User: The target is the RE1-silencing transcription factor of Cacopsylla melanoneura.

Target sequence: MGFVAQNSQDIHTCVHCMSFASSNVNALIQHGKKCTSVYRPDPYKFKFACFACNHFSYHKGNIVSHTRKHLGDKPFKCHLCEYQSIQKVCLKIHLKNKHSLEMQEIRKKF

Starting nanobody: QVQLVESGGGLVQAGDSLRLACAASGITSSIINMGWFRQAPGKEREYIARIRVSGGSTYYADSVKGRYTISRDNAKNTAYLQMNSLKPEDTANYYCAAVANPYYGGGRVIRAYWGQGTQVTVSS

Folding the sequences together gives this model.
Amino acid sequence: MGFVAQNSQDIHTCVHCMSFASSNVNALIQHGKKCTSVYRPDPYKFKFACFACNHFSYHKGNIVSHTRKHLGDKPFKCHLCEYQSIQKVCLKIHLKNKHSLEMQEIRKKF
Amino acid sequence: QVQLVESGGGLVQAGDSLRLACAASGITSSIINMGWFRQAPGKEREYIARIRVSGGSTYYADSVKGRYTISRDNAKNTAYLQMNSLKPEDTANYYCAAVANPYYGGGRVIRAYWGQGTQVTVSS
């Protein structure tokens, strides 16, 4: 299995209008606020629509966090805790800093 | 990862009905929405209808609302566009589209896939 990473350059298409596409989180969120192909039973409570699913939010911060989950899967998972990252190097740093994975140096005391 | 093939276009008279089909193949379990666009000569492409795979909710453009019905056959991975009370201004090349996430387990891009189009001509 090769390295699989998702970066901010990937262009995602809005599932509702099937036309708007962007790699930018803020652009996707602003589109989700204005997309006319989204059914909003209550425009006040359904202010922000997720571009990728039927999730709605009144709060911008919540829709930002939700949208980032669609843009980034975190394929590099620690086998010792719940830490995950988008980049392999970040997992390596985490393993070293939090789990002391320089075990080879311990063996060298002999 | 997804291929789309339209069928059912042709020449009809004003007032007739026609049913388009869009058969999906490839990683069809990744499809989120299927929809139809059309492009008449000299005009920009128009988004006309969409159906969500999960739950079946629909969207229609005002230009076709009440005359067109989009539906989907889950077993055949096929979307249909039933077009009733056709008018000469409905003459266009009709394109099926799908938006899909082909990688369910990691590293994903939500992409649009397009068919080749099927011509609908409505004579007066």
């Amino acid at each position: 299995m090769g390295f699989v990473a998702q970066n901010s350059q990937d262009i995602h298409t809005c599932v509702h209008c099937m036309s708007f596409a962007s790699s930018n989180v803020n652009a996707l969120i602003q589109h989700g606020k204005k997309c006319t192909s989204v059914y909003r039973p209550d425009p006040y409570k359904f202010k922000f629509a997720c571009f990728a699913c039927n999730h709605f939010s009144y709060h911008k911060g919540n829709i930002v966090s939700h949208t980032r989950k669609h843009l980034g899967d975190k394929p590099f998972k620690c086998h010792l805790c719940e830490y995950q990252s988008i980049q392999k190097v970040c997992l390596k740093i985490h393993l070293k800093n939090k789990h002391s994975l320089e075990m080879q140096e311990i063996r060298k005391k002999f | 990862q997804v291929q789309l093939v339209e069928s059912g276009g042709g020449l009809v008279q004003a007032g007739d009905s026609l049913r388009l089909a869009c058969a999906a193949s490839g990683i069809t379990s990744s499809i989120i929405n299927m929809g139809w666009f059309r492009q008449a000569p000299g005009k920009e492409r128009e988004y006309i209808a969409r159906i969500r795979v999960s739950g079946g909710s629909t969207y229609y453009a005002d230009s076709v609302k009440g005359r067109y019905t989009i539906s989907r056959d889950n077993a055949k991975n096929t979307a249909y566009l039933q077009m009733n009370s056709l008018k000469p201004e409905d003459t266009a090349n009709y394109y099926c589209a799908a938006v899909a996430n082909p990688y369910y387990g990691g590293g994903r891009v939500i992409r649009a896939y397009w068919g080749q189009g099927t011509q609908v001509t409505v004579s007066s």

All structures and outcomes here are computed predictions, not laboratory measurements.

Numbering each chain sequentially, what does G107->N do in the nanobody's CDR3?

Expert: It is expected to reduce affinity. G107 has no stable target contact, and the variant cannot be placed reliably, so contacts offer no explanation.

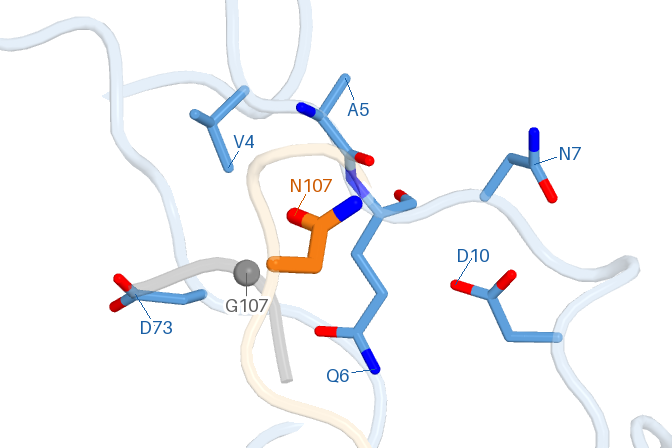
G107->N overlaid on the earlier pose near target Q6, N7 and D10, with old side chains gray, new ones orange and target residues blue. These views use one predicted model apiece and draw its polar contacts as dashes; only those that persist from model to model count as bonds in the text.

User: What about G107->N/R108->E/R111->Y, all in CDR3?

Expert: This is predicted to be harmful. R108 originally grazes target H12, H70 and L71, and R111 grazes target T13. Two positive charges go and a negative one arrives, but the new pose is too uncertain to interpret.

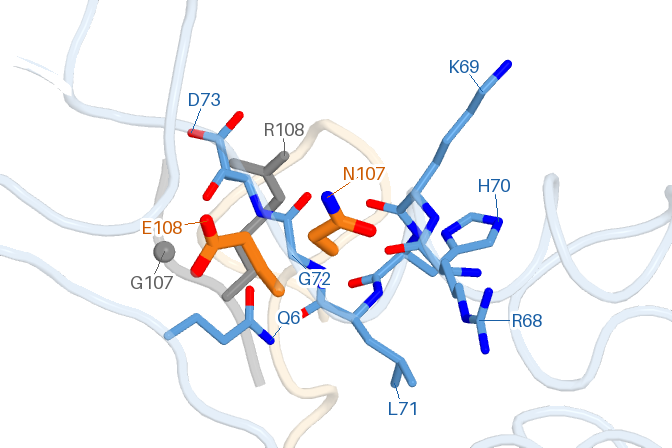
R108->E/G107->N overlaid on the earlier pose near target K69, H70 and L71.

User: And R111->F alone?

Expert: Reduced affinity is expected, again without a dependable pose. Since R111 only brushes target T13, an aromatic ring here may disturb the loop more than any contact.

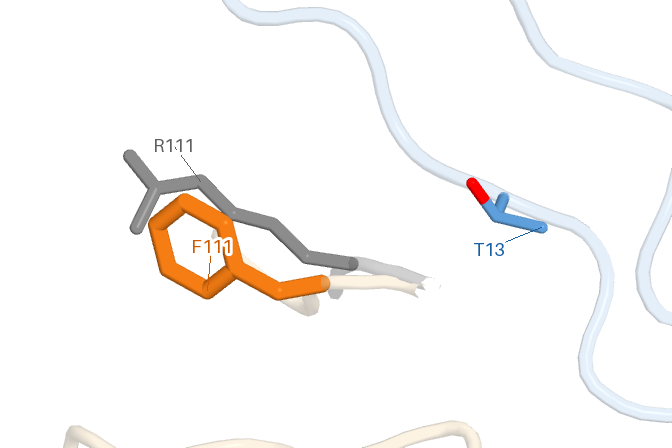
R111->F overlaid on the earlier pose beside target T13.

User: How does R50->N/V99->E fare?

Expert: The pair is predicted to be harmful. R50 in CDR2 hydrogen-bonds to the backbones of target H16 and S37, while V99 in CDR3 rests against target V15 and M18. No reliable pose emerges, but asparagine may be too short, and glutamate probably suits that nonpolar patch poorly.

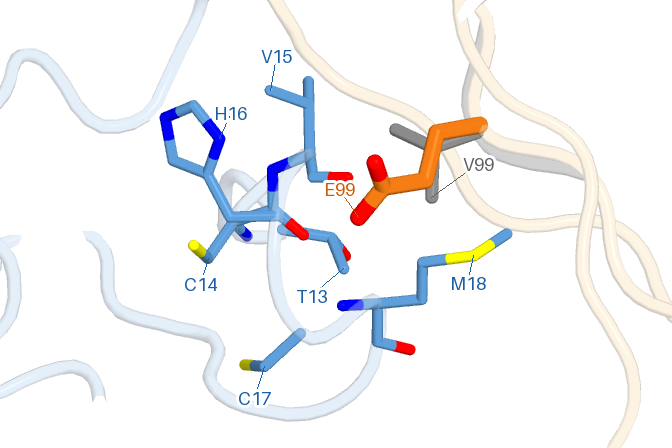
V99->E overlaid on the earlier pose near target V15 and M18.

User: What happens with N33->A in CDR1?

Expert: It is expected to enhance affinity and becomes the best design so far. N33 hydrogen-bonds to the target V15 backbone and presses against V15 and M18, whereas alanine only skims them. Binder R52 also loses its packing against target N54. Lost contacts do not explain a gain, though a small nonpolar residue may fit this patch more easily.

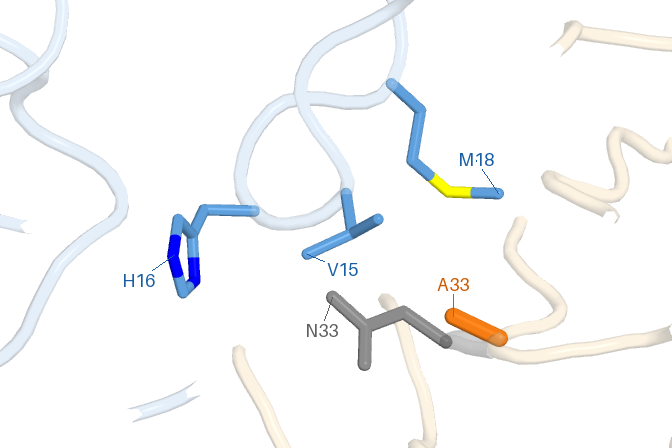
N33->A beside target V15, H16 and M18.

User: Building on that, R52->L/G106->Y?

Expert: The combination is predicted to be helpful and is carried forward. In CDR2, leucine nestles against target V15 and N54, which arginine was only grazing. Binder A33, A97 and V99 gain packing on target V15, M18 and T13, respectively, while A112 leaves T13. Position 106 has no stable contact either way, so better nonpolar packing is a plausible cause, though neither mutation is isolated.

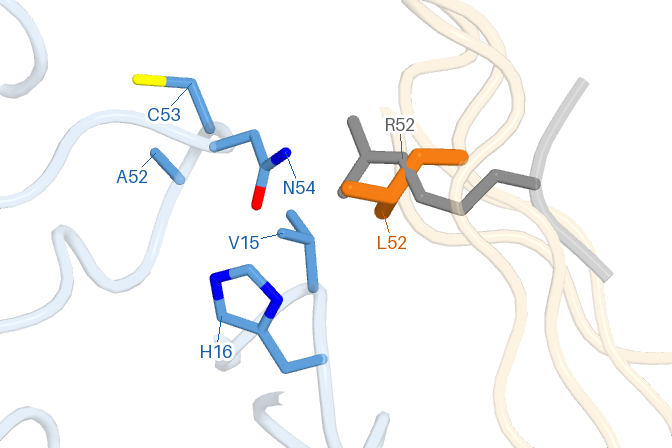
R52->L near target V15 and N54.

User: What does A33->N/G107->R do?

Expert: It is expected to reduce affinity. N33 regains its bond to the target V15 backbone and R107 forms a salt bridge with target D10, but binder A97 loses target M18. The new polar contacts apparently do not compensate, consistent with the earlier preference for A33.

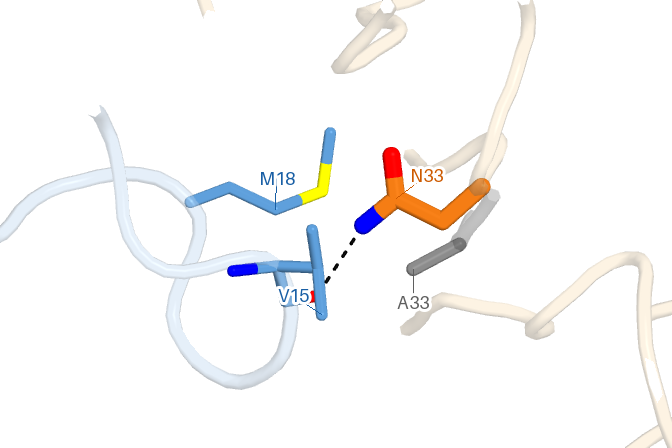
A33->N beside target V15 and M18.

User: And L52->R/P102->I?

Expert: This is predicted to be very harmful, and the pose becomes uncertain. Leucine's fit against target V15 and N54 is given up for a long, charged side chain. P102 has no stable target contact, but replacing it could alter CDR3's shape.

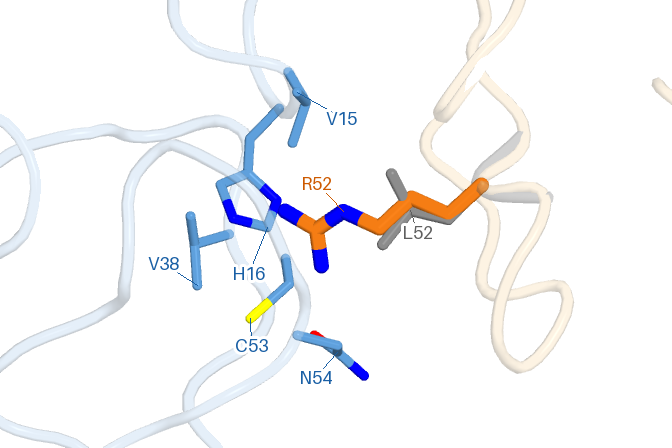
L52->R overlaid on the earlier pose near target V15 and N54.

User: What about P102->L/Y106->G/G107->N?

Expert: Enhanced affinity is expected, making this the best design so far. The pose shifts, and two previously unengaged positions reach the target: G106 forms a backbone-to-backbone hydrogen bond with I86, and N107 bonds to K74. Binder R108 gains a bond to target H70, while A33 and L52 lose packing on target V15 and N54, respectively. L102 makes no stable contact. G107->N alone was unfavorable in the starting design, so its effect seems to depend on its surroundings.

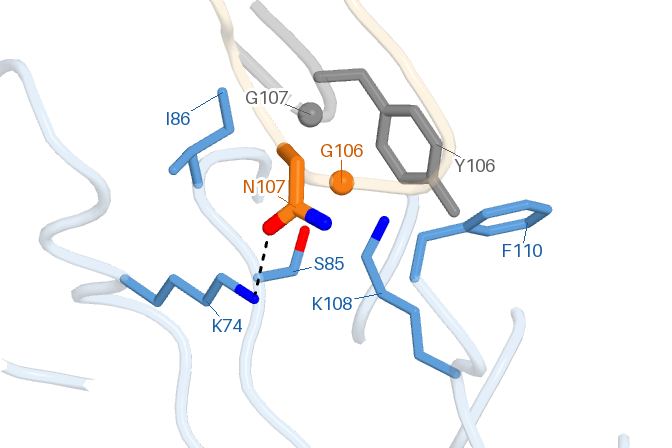
Y106->G/G107->N near target K74 and I86, with the old binder overlaid on the new pose.

User: From there, A98->W/V99->P in CDR3?

Expert: Affinity is expected to fall sharply. A98 brushes target M18, but tryptophan finds no lasting contact. P99 keeps target V15 and M18 and loses T13. Binder A97 also loses M18, and R108 loses a bond to target H70. Bulk and a constrained backbone may distort the loop's base.

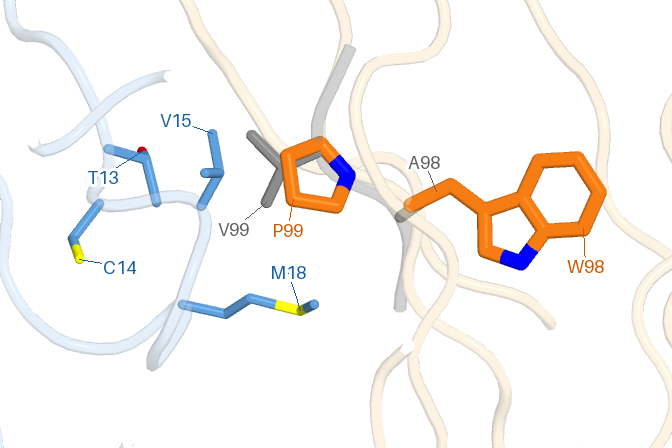
V99->P/A98->W near target T13, V15 and M18.

User: How about S57->H/V99->L?

Expert: It is predicted to be strongly harmful. H57 in CDR2 turns a glancing contact with target N54 into a hydrogen bond, and L99 keeps valine's partners, target T13, V15 and M18. Binder A97 loses M18, perhaps crowded by leucine, but the contacts hardly explain so large a drop.

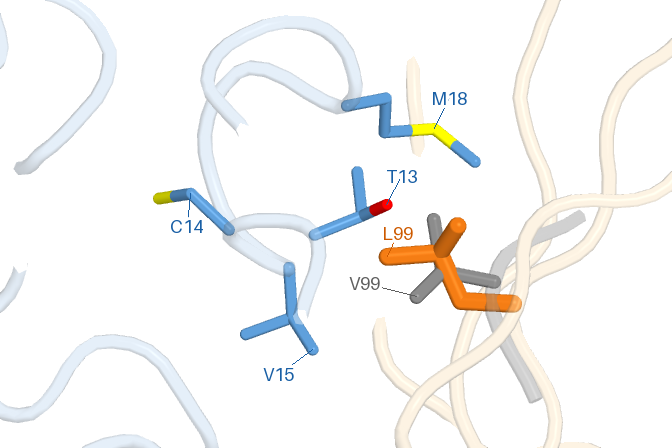
V99->L beside target T13, V15 and M18.

User: And V99->T/L102->P/G106->Q?

Expert: These mutations are expected to reduce affinity. Threonine, shaped like valine but polar, keeps only target V15, and P102, like L102, makes no stable contact. Q106 loses the backbone bond to target I86, and R108 lets go of target H70. Either site could account for the loss.

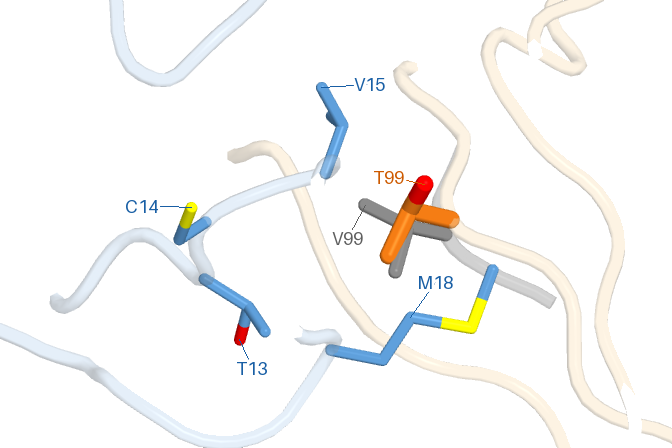
V99->T near target T13, V15 and M18.

User: What does S57->Q do alone?

Expert: It is predicted to be harmless, with no real gain, so S57 stays. Serine grazes target N54, and glutamine grazes N54 and Y39, suggesting a peripheral position.

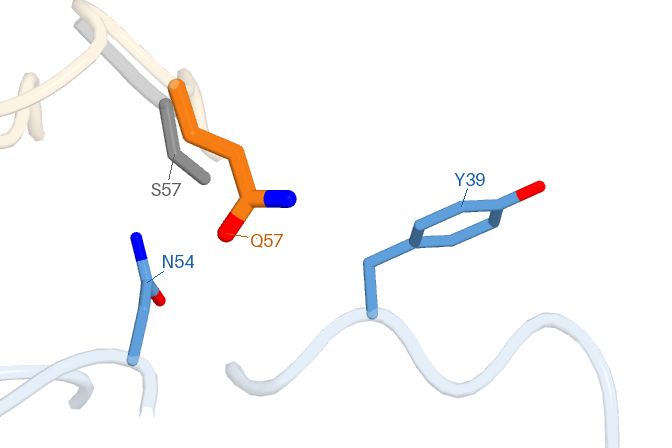
S57->Q near target Y39 and N54.

User: What about G55->N/G105->Y/G106->Y?

Expert: The variant is predicted to be harmful. N55 in CDR2 comes just within reach of target N54, and Y105 finds no partner. Y106 loses the bond to target I86, and R108's bonds to target H70 disappear. This pose may need the flexibility of glycine in CDR3.

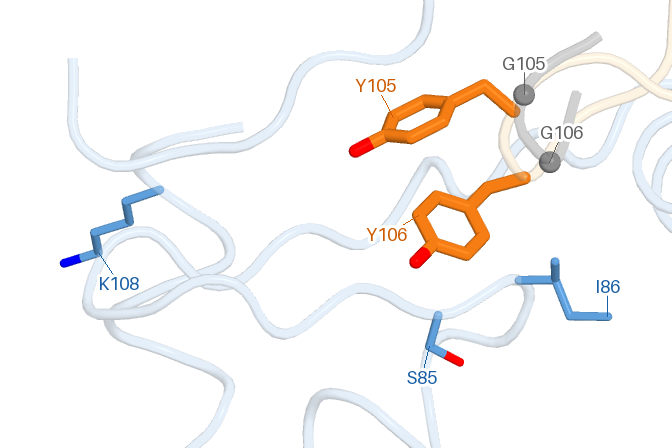
G106->Y/G105->Y near target S85 and I86.

User: And Y104->H/A112->H in CDR3?

Expert: A large reduction in affinity is expected. H104 loses tyrosine's packing against target Q9. H112 engages target T13 and M18, where alanine only brushed T13, but binder A97 loses M18 and R108 loses a bond to target H70. The new contacts may come at the expense of established ones.

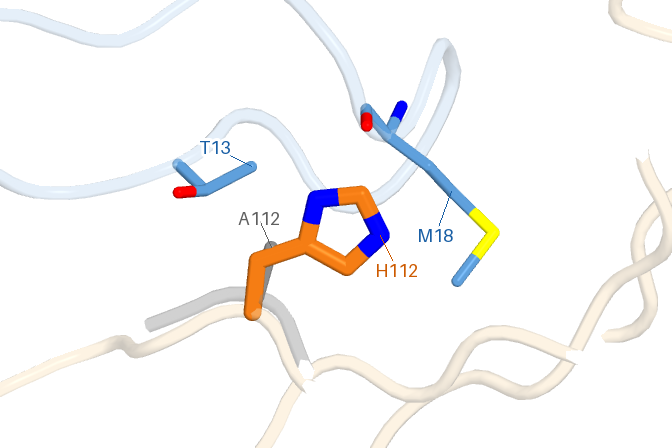
A112->H beside target T13 and M18.

User: How does A97->F/R108->H fare?

Expert: It is predicted to be very harmful. F97 still touches target M18, but H108 merely rests against target H70 and L71, without arginine's hydrogen bonds. Binder R50 loses M18 and its bonds to the target H16 and S37 backbones. Histidine may lack the reach, and phenylalanine may crowd the M18 site.

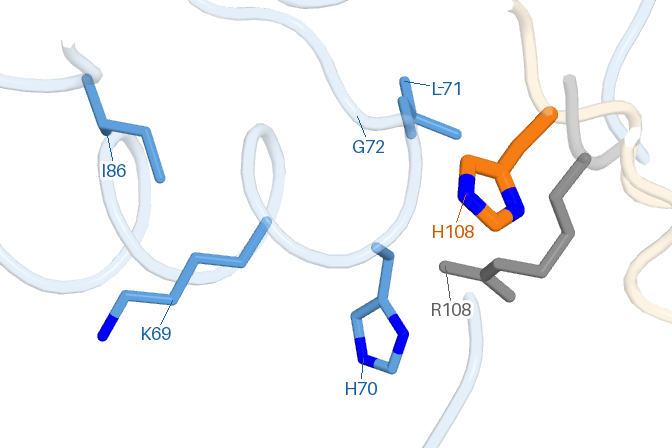
R108->H near target H70 and L71.

User: What happens with Y104->I/I110->R?

Expert: This is expected to reduce affinity greatly. I104 loses target Q9. I110 in CDR3 bonds through its backbone to target H12 and T13 and sits against F51 and A52, and arginine keeps none of this. The pose shifts, and R108 releases target H70. A charge probably fits poorly in that hydrophobic site.

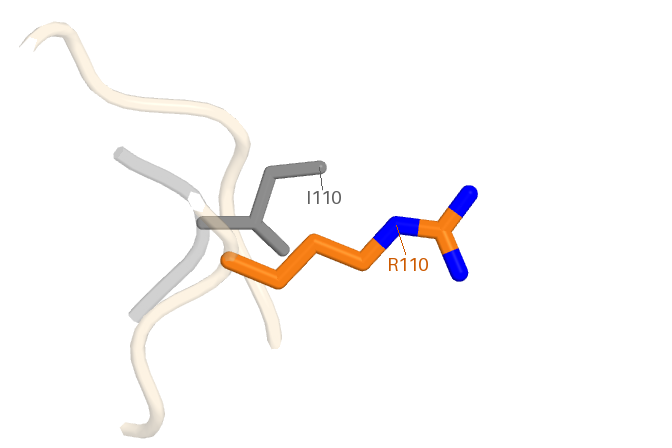
I110->R with the old binder overlaid on the new pose and no target residue close enough to draw.

User: And G55->N/Y104->G/G106->Y?

Expert: The prediction is that it is harmful. N55 gains a hydrogen bond to target N54, but G104 gives up target Q9 and Y106 gives up target I86. R108 again loses target H70, as it does whenever G106 is replaced in this design, suggesting those contacts depend on one loop shape.

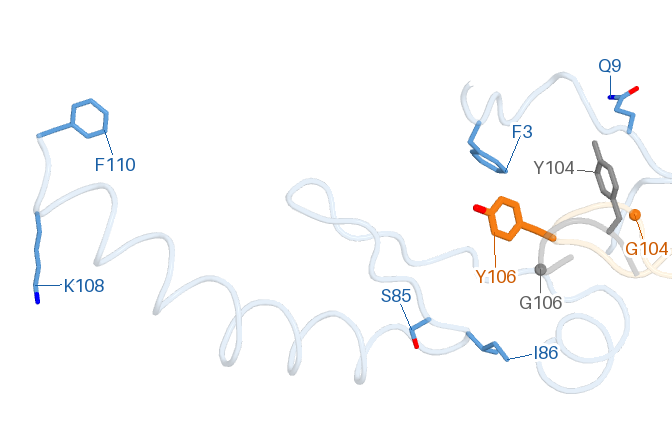
G106->Y/Y104->G near target Q9 and I86.

User: What about G55->N alone?

Expert: It is predicted to be harmless but no improvement, so G55 stays. Asparagine brushes target N54, and neighboring binder S54 gains a bond to that residue. This points to the CDR3 mutations as the likelier problem in both combinations containing G55->N.

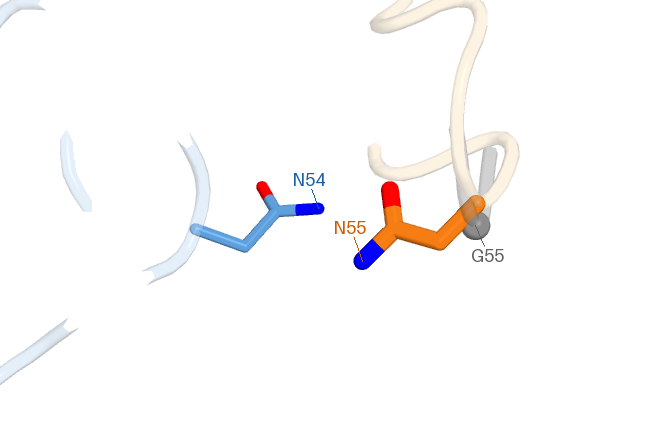
G55->N beside target N54.

User: Which design is best overall, and what does this target want?

Expert: The best carries N33->A/R52->L/P102->L/G107->N. Its predicted affinity is far better than the starting design's, with moderate confidence in the interface.

Final sequence: QVQLVESGGGLVQAGDSLRLACAASGITSSIIAMGWFRQAPGKEREYIARILVSGGSTYYADSVKGRYTISRDNAKNTAYLQMNSLKPEDTANYYCAAVANLYYGGNRVIRAYWGQGTQVTVSS

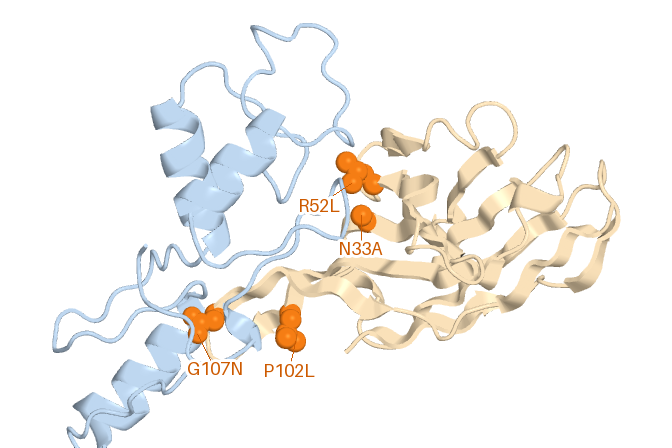
The whole final complex, with the target pale blue, the binder pale orange and side chains that differ from the start as orange spheres.

The predictions favor nonpolar packing around target V15 and M18, supplied by binder I32, F37, L52, A97 and V99, with a small alanine at 33. Binder Y47 and the long R50 add hydrogen bonds to the target backbone at H16, and R50 also reaches S37.

In CDR3, they favor hydrophobic I110 against target F51 and A52, with its backbone bonded to H12 and T13, and aromatic Y103 and Y104 against target I86 and Q9. Flexible G106 bonds to target I86, while polar N107 and R108 bond to target K74 and H70.

They disfavor variants with added bulk at binder positions 97 to 99, polar residues at 99, arginine at 52 or 110, or a side chain at 106 in the final pose, although these changes all appear in combinations. Binder positions 55 and 57 tolerate an amide side chain without benefit, and extra polar contacts bring no predicted gain when they accompany lost packing on target M18.